The target is a GAF domain-containing protein from Sphaerotilaceae.

Target sequence: MICAPYPEDEAWRLDTLQRHGLLSESHDPFLDALTLTVARSFRVPISAVSFIDRDRQFFKAITGLAVRETARSCSFCAHVLWWPEPLVVLDTRQDERFSGNPLVVDAPHIRFYAGAPIHLNGVCLGSLCVIDHRPHADFDDAQIRMLKGAASAVEERLIQMAAVRS

Starting binder: MSEEEEELKRELVEKFSELVDTALELLAMVSGEDNPRLARALEEFLRDVFSQFREMIEELMRRIRRRRRRRRRR

Here is the predicted structure of the unmutated complex.
């Protein structure tokens, strides 16, 4: 397993999460509905809006798993913090970054992941992702565009949520 | 034989109906707000979603036609 490196501006990134209350346990109905739509659109069991905190991955919204957080060290989404493009892992068992990952070798047995970065104030906070228990043969340009479109909707919602708190 | 076709159609209708239901819920949440950027982002996402669903329907119809042609050749 290869853990994601920390971005250069980690302190500012964490401050952005705290300043706008994005790690609140409260559910956002729009983000909840969006993850359900995304999961159905990609025909996968799991979709999430994930924020990467100091030591944990926090799911602001998630469809298909009854968990609110994981360790940051096993997060797939943490890999997009310093990477400007969507991360696509067609088969986790064929990727040296993830084949030994606890979320792959143990429950929930992740075999496929695709995540697009989500930003607020120019800072990447995490991703909008889709996850499956089975590997996928491909993830084409139309699917990438669709995933990025969902991530853009998340970003606009985050701007709205941040404005309400100010 | 018709049974297999009916099951495929039933599955397609169910998946389409579920997707439409969630898309309408998202649109309803945005329609009461003055947030044109969110509305635009959602519209673009949903346009891509339904375009992909249309391609899936076309592929299923192609598979059904190929199976019917094979059976007629017997």
């Amino acid at each position: 397993m290869i853990c994601a490196p920390y971005p250069e501006d980690e302190a500012w990134r964490l401050d952005t999460l705290q300043r706008h209350g994005l790690l609140s346990e409260s559910h956002d109905p729009f983000l909840d509905a969006l993850t359900l739509t995304v999961a159905r659109s990609f025909r996968v069991p799991i979709s999430a809006v994930s924020f990467i905190d100091r030591d944990r991955q926090f799911f602001k919204a998630i469809t298909g798993l009854a968990v609110r957080e994981t360790a940051r060290s096993c997060s797939f989404c943490a890999h997009v913090l310093w990477w400007p493009e969507p991360l696509v892992v067609l088969d986790t068992r064929q990727d040296e970054r993830f084949s030994g990952n606890p979320l792959v070798v143990d429950a929930p047995h992740i075999r496929f992941y695709a995540g697009a970065p989500i930003h607020l104030n120019g800072v990447c906070l995490g991703s909008l992702c889709v996850i499956d228990h089975r590997p996928h043969a491909d993830f084409d340009d139309a699917q990438i565009r669709m995933l990025k479109g969902a991530a853009s909707a998340v970003e606009e919602r985050l701007i709205q949520m941040a404005a309400v708190r100010s | 034989m018709s049974e297999e076709e009916e099951e495929l159609k039933r599955e397609l209708v169910e998946k389409f109906s579920e997707l439409v239901d969630t898309a309408l819920e998202l649109l309803a949440m945005v329609s009461g707000e003055d947030n044109p950027r969110l509305a635009r982002a959602l519209e673009e996402f949903l346009r891509d979603v339904f375009s992909q669903f249309r391609e899936m329907i076309e592929e299923l119809m192609r598979r059904i036609r190929r199976r019917r042609r094979r059976r007629r050749r017997r």

All structures and binding changes here are computed predictions, not laboratory measurements.

## Round 1

Binder F45 sits against target L34, V38, M146, G149 and A150, D48 pairs with target R145, and L19 and E25 only graze the target. Does L19H+E25V+F45V+D48Q retain, exceed or fall short of the starting design's binding?

Result: Predicted binding falls far short, and the start remains the baseline. No reliable pose emerges. Shrinking F45 may empty a hydrophobic patch, though any of the substitutions could contribute.

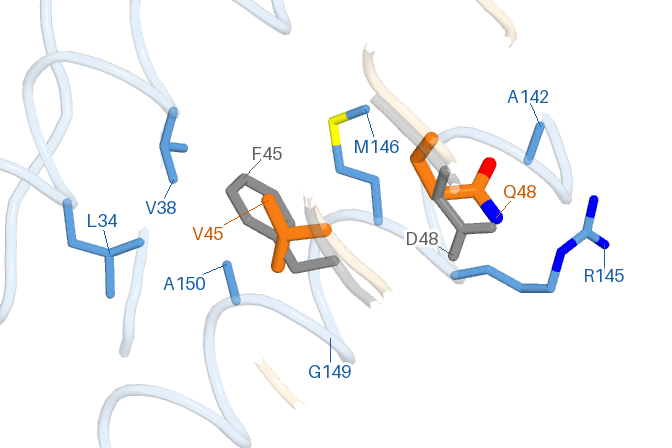
F45V+D48Q near target L34, V38, R145 and M146, with old side chains gray, new ones orange and target residues blue. Here and below, any dashes link polar atoms that lie close in one sampled model; only those that persist from model to model count as bonds in the text.

## Round 2

Binder E33 makes polar bonds to target R157 and Q160, while L38 touches target F30, A153 and E156. Does E33T+L38F improve binding, or is it a liability?

Result: It is a predicted liability. T33 loses those bonds, and F38 trades target A153 for R157 and Q160, perhaps because the ring fits leucine's space poorly.

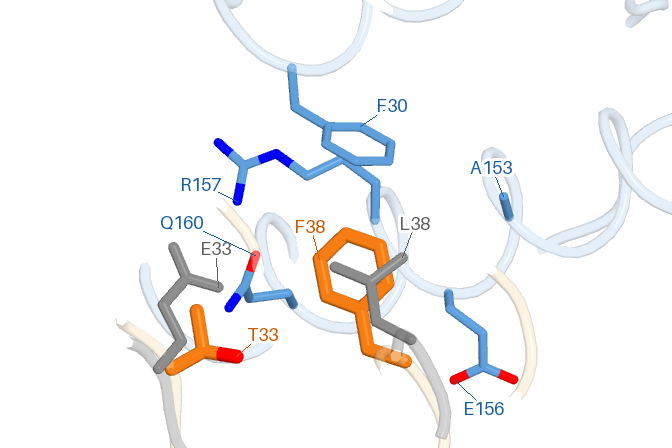
E33T+L38F beside target F30, A153, R157 and Q160.

## Round 3

Binder E33 pairs with target R157, and V49 rests on target S41 and M146. How does E33H+V49D affect recognition of the target?

Result: Modelled recognition suffers greatly, with no dependable placement of the binder. Burying a charge beside target M146 is a plausible cost, as is losing the salt bridge.

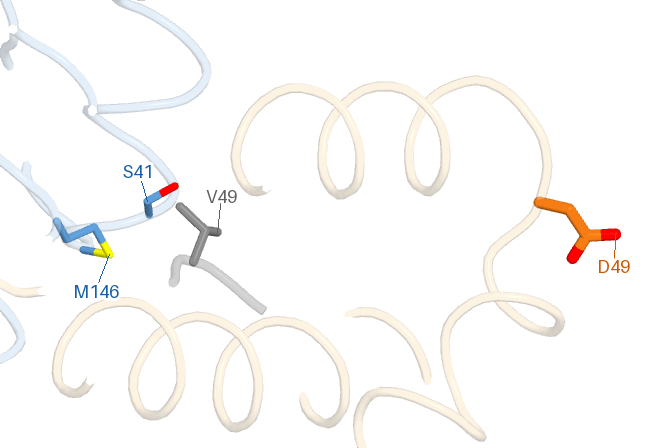
V49D, laid onto the earlier design's pose, beside target S41 and M146.

## Round 4

Binder E18 lies against target R40, and L46 brushes target T37. Does E18H+L46P match, exceed or fall short of the baseline?

Result: It falls far short in predicted binding. The pose changes, taking H18 off the target and putting P46 against target R145 and M146. Proline lacks a backbone hydrogen-bond donor and probably disturbs the binder's second helix.

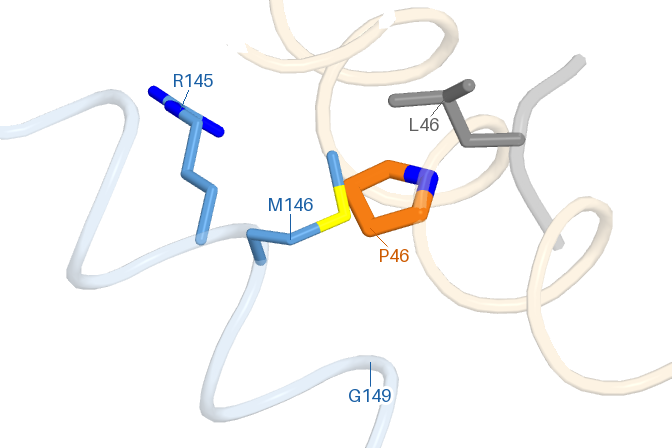
L46P near target R145, M146 and G149, with the old binder laid onto the new pose.

## Round 5

Binder T22 touches target L36, T37 and R40, and Q52 touches target M146; L12 and V13 have no lasting target contact. Is L12I+V13K+T22S+Q52H an improvement or a liability?

Result: Predicted binding improves, and this becomes the baseline. S22 adds a backbone hydrogen bond with target T37, H52 reaches target Q143, and binder L19 settles against target R40. The smaller serine may let the first helix sit closer, though its effect is not isolated.

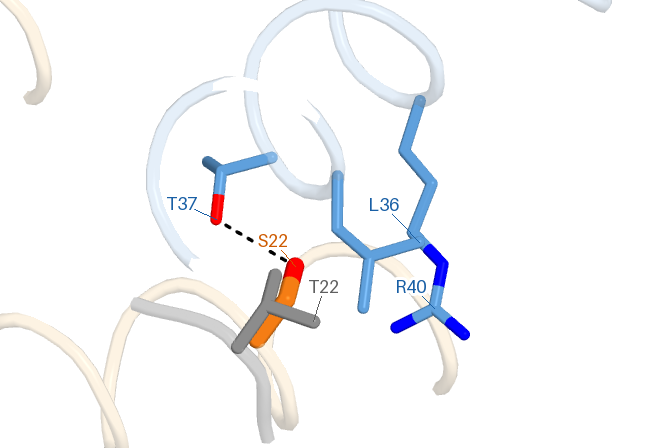
T22S against target L36, T37 and R40.

## Round 6

Binder S22 hydrogen-bonds to target T37, and L26 nestles among target F30, A33, L34 and T37. What does S22D+L26A do to recognition?

Result: Predicted recognition suffers badly. D22 gains a salt bridge to target R40 but loses the hydrogen bonds to T37, while A26 only skims target F30. The new charge pair apparently cannot repay these losses.

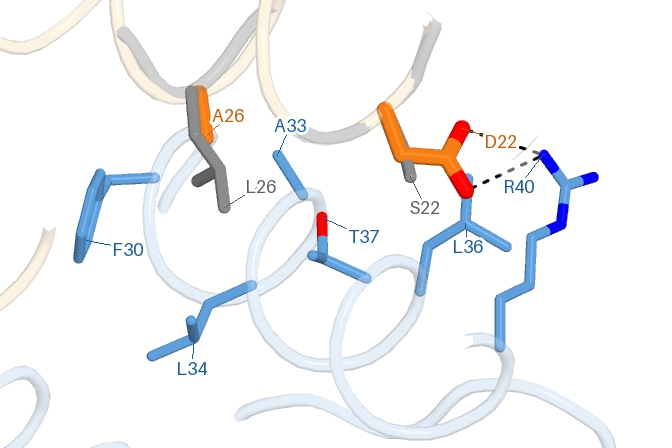
S22D+L26A near target F30, L34, T37 and R40.

## Round 7

Binder E18 and L19 both touch target R40, and L19 also meets target S41. Does E18D+L19N retain, exceed or fall short of baseline binding?

Result: It is predicted to fall short. D18 keeps its contacts and N19 hydrogen-bonds to target S41, but binder M56 leaves target R43. Position 19 may prefer a nonpolar side chain.

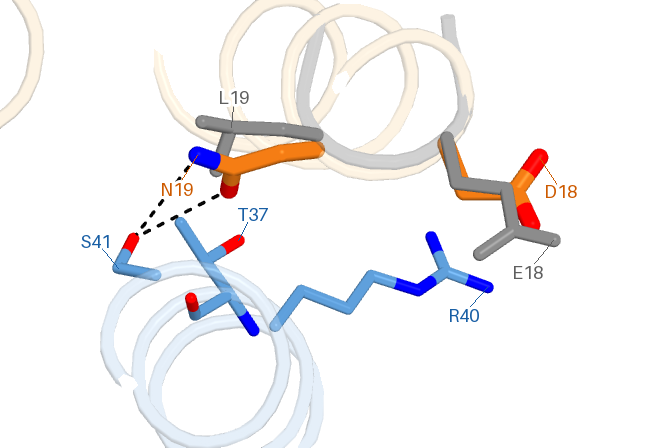
E18D+L19N beside target T37, R40 and S41.

## Round 8

Binder S22 bonds to target T37, L26 and F45 share target L34, and V49 meets target S41. Does S22A+L26E+F45R+V49A help binding or hinder it?

Result: It is a severe predicted liability, yielding no trustworthy pose. The likely cause is placing charges at 26 and 45, which face largely nonpolar surface.

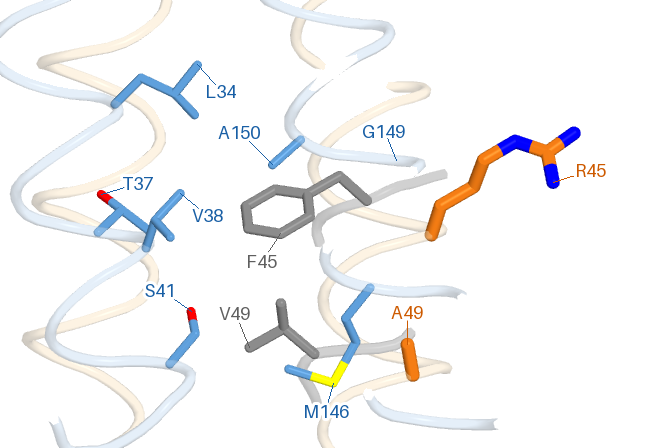
F45R+V49A, laid onto the earlier design's pose, near target L34, V38, S41 and M146.

## Round 9

Binder S22 contacts target L36, T37 and R40, and H52 contacts target Q143 and M146. How does recognition respond to S22T+H52Q?

Result: Computed recognition suffers. T22 loses target R40 and the backbone bond with T37, and Q52 loses target Q143. Both are reversions, so at least one of S22 and H52 probably contributes to the gain in round 5.

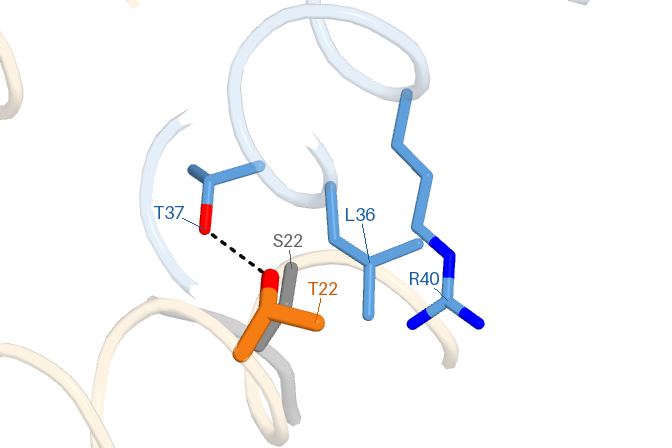
S22T beside target L36, T37 and R40.

## Round 10

Binder E18 touches target R40, and L26 touches target F30, A33, L34 and T37. Does E18H+L26F equal, surpass or trail the baseline?

Result: Predicted binding trails far behind. H18 keeps its contacts, but F26 loses target T37, and binder S22 loses its backbone bond there. The bulkier ring may wedge the surfaces apart.

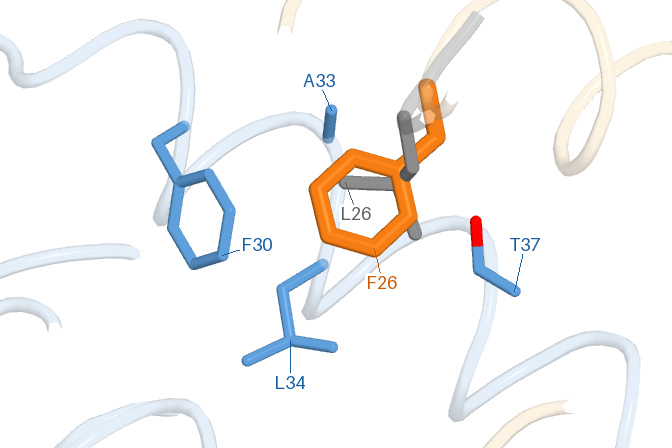
L26F among target F30, A33, L34 and T37.

## Round 11

Binder E18 has a backbone hydrogen bond with target R40, and E33 bonds to target R157 and Q160. Does E18L+E33L improve binding, or is it a liability?

Result: Neither; the prediction is about neutral, and the baseline stays. L18 keeps the backbone bond. L33 lies against target F30 and R157 with a backbone bond to Q160, so new packing may offset the lost salt bridge.

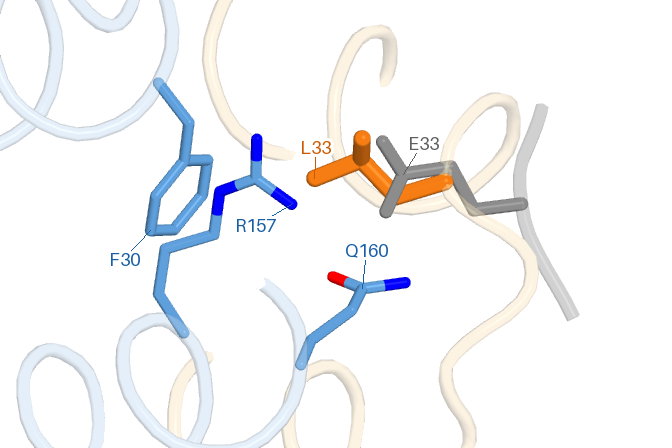
E33L beside target F30, R157 and Q160.

## Round 12

Binder K15 hardly reaches target R43, and E33 pairs with target R157. What is the effect of K15D+E33L on recognition?

Result: Predicted recognition improves, making this the baseline. D15 forms a salt bridge with target R43, and L33 repeats its round 11 contacts. As that round is neutral, replacing a repelling charge with an attracting one at 15 is the likelier source of the gain.

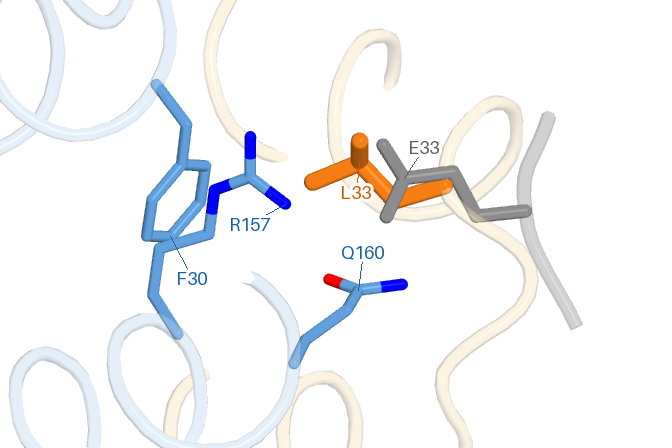
E33L with target F30, R157 and Q160.

## Round 13

Binder D15 pairs with target R43, and L19 leans on target R40 and S41. Does D15E+L19Y retain, exceed or fall short of baseline binding?

Result: It falls short in the prediction. E15 keeps the salt bridge, while Y19 shifts to target T37 alone. Tyrosine's hydroxyl may fit poorly, or the more flexible glutamate may cost more to hold still.

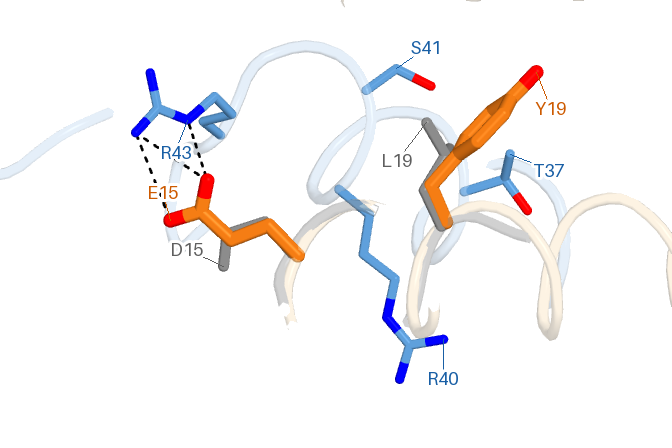
D15E+L19Y near target T37, R40, S41 and R43.

## Round 14

Binder M29 covers target P29, F30 and A33, and V49 touches target S41 and M146. Is M29L+V49S a benefit or a liability?

Result: Neither; expected binding is about the same, and the baseline stays. L29 loses target A33, and S49 exchanges packing for a hydrogen bond to target S41. Both sites seem to tolerate modest, uncharged replacements.

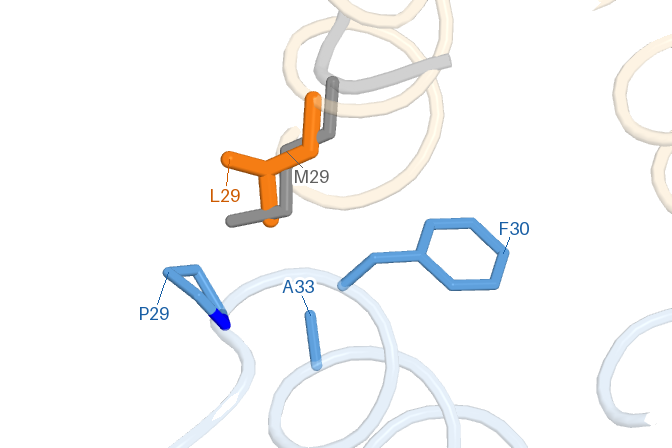
M29L against target P29, F30 and A33.

## Round 15

Binder L19 meets target R40 and S41, and L38 spans target F30, A153, E156 and R157. How does L19A+L38V affect recognition?

Result: Modelled recognition suffers. A19 no longer reaches target S41, and V38 loses target A153 and R157. The shorter side chains probably leave gaps.

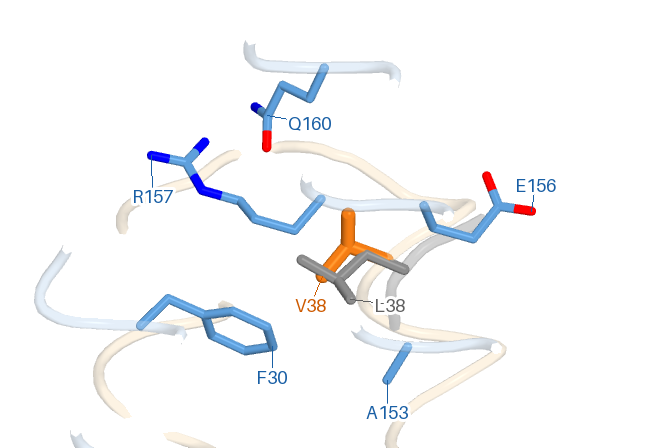
L38V near target F30, A153, E156 and R157.

## Round 16

Binder L19 touches target R40 and S41, A23 grazes target T37, A41 faces target S152 and A153, and M56 meets target R43. Does L19Q+A23Q+A41Q+M56Q match, beat or fall short of the baseline?

Result: Predicted binding falls short. Q41 keeps its partners and Q23 stays marginal, but Q19 loses target S41 and Q56 nearly leaves target R43. Reduced nonpolar packing may be responsible.

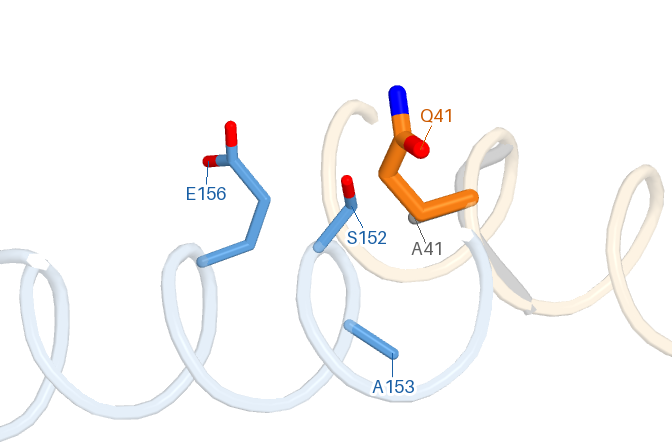
A41Q beside target S152, A153 and E156.

## Round 17

Binder L8 makes no consistent target contact, and L19 rests on target R40 and S41. Does L8E+L19F improve binding, or is it a liability?

Result: It improves predicted binding and becomes the baseline. F19 lies across target T37 and S41, and binder D15 and F53 gain packing against target R43. E8 stays off the interface, so the larger nonpolar ring is the likelier, though unproven, cause.

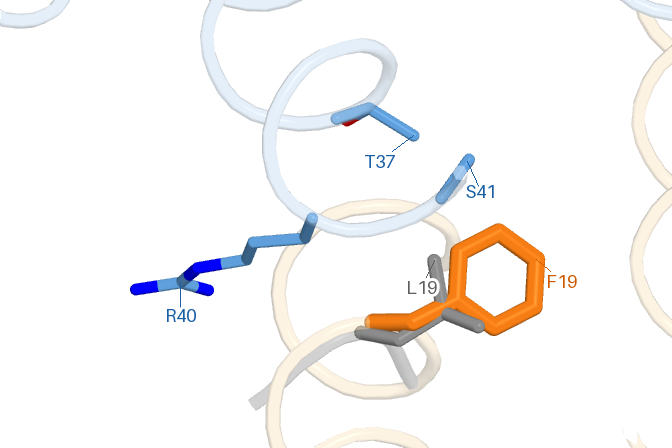
L19F beside target T37, R40 and S41.

## What does this target want from a binder?

The best design carries L8E+L12I+V13K+K15D+L19F+T22S+E33L+Q52H. It is predicted to bind far better than the start, with a confidently modelled interface.

Final binder: MSEEEEEEKREIKEDFSEFVDSALELLAMVSGLDNPRLARALEEFLRDVFSHFREMIEELMRRIRRRRRRRRRR

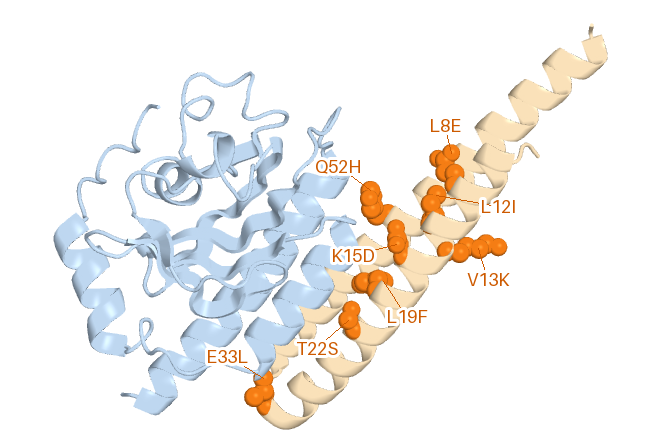
The final complex, with the target pale blue, the binder pale orange and side chains that differ from the start as orange spheres.

The predictions favor a closely fitted hydrophobic core: binder L26 and L38 around target F30, and F45 against target V38, M146, G149 and A150. Variants that resize these residues or give them a charge all fare worse, though always alongside other substitutions.

Around that core, they favor binder D15 opposite target R43, a small S22 hydrogen-bonding to target T37, and H52 by target Q143 and M146. Binder position 19 does best with phenylalanine or leucine, while variants with alanine or polar groups there, including tyrosine, lose ground. Positions 18, 29 and 33 appear to accept leucine, and 49 serine. The predictions argue against aspartate at 49, proline within the second helix, and giving up core packing for a salt bridge.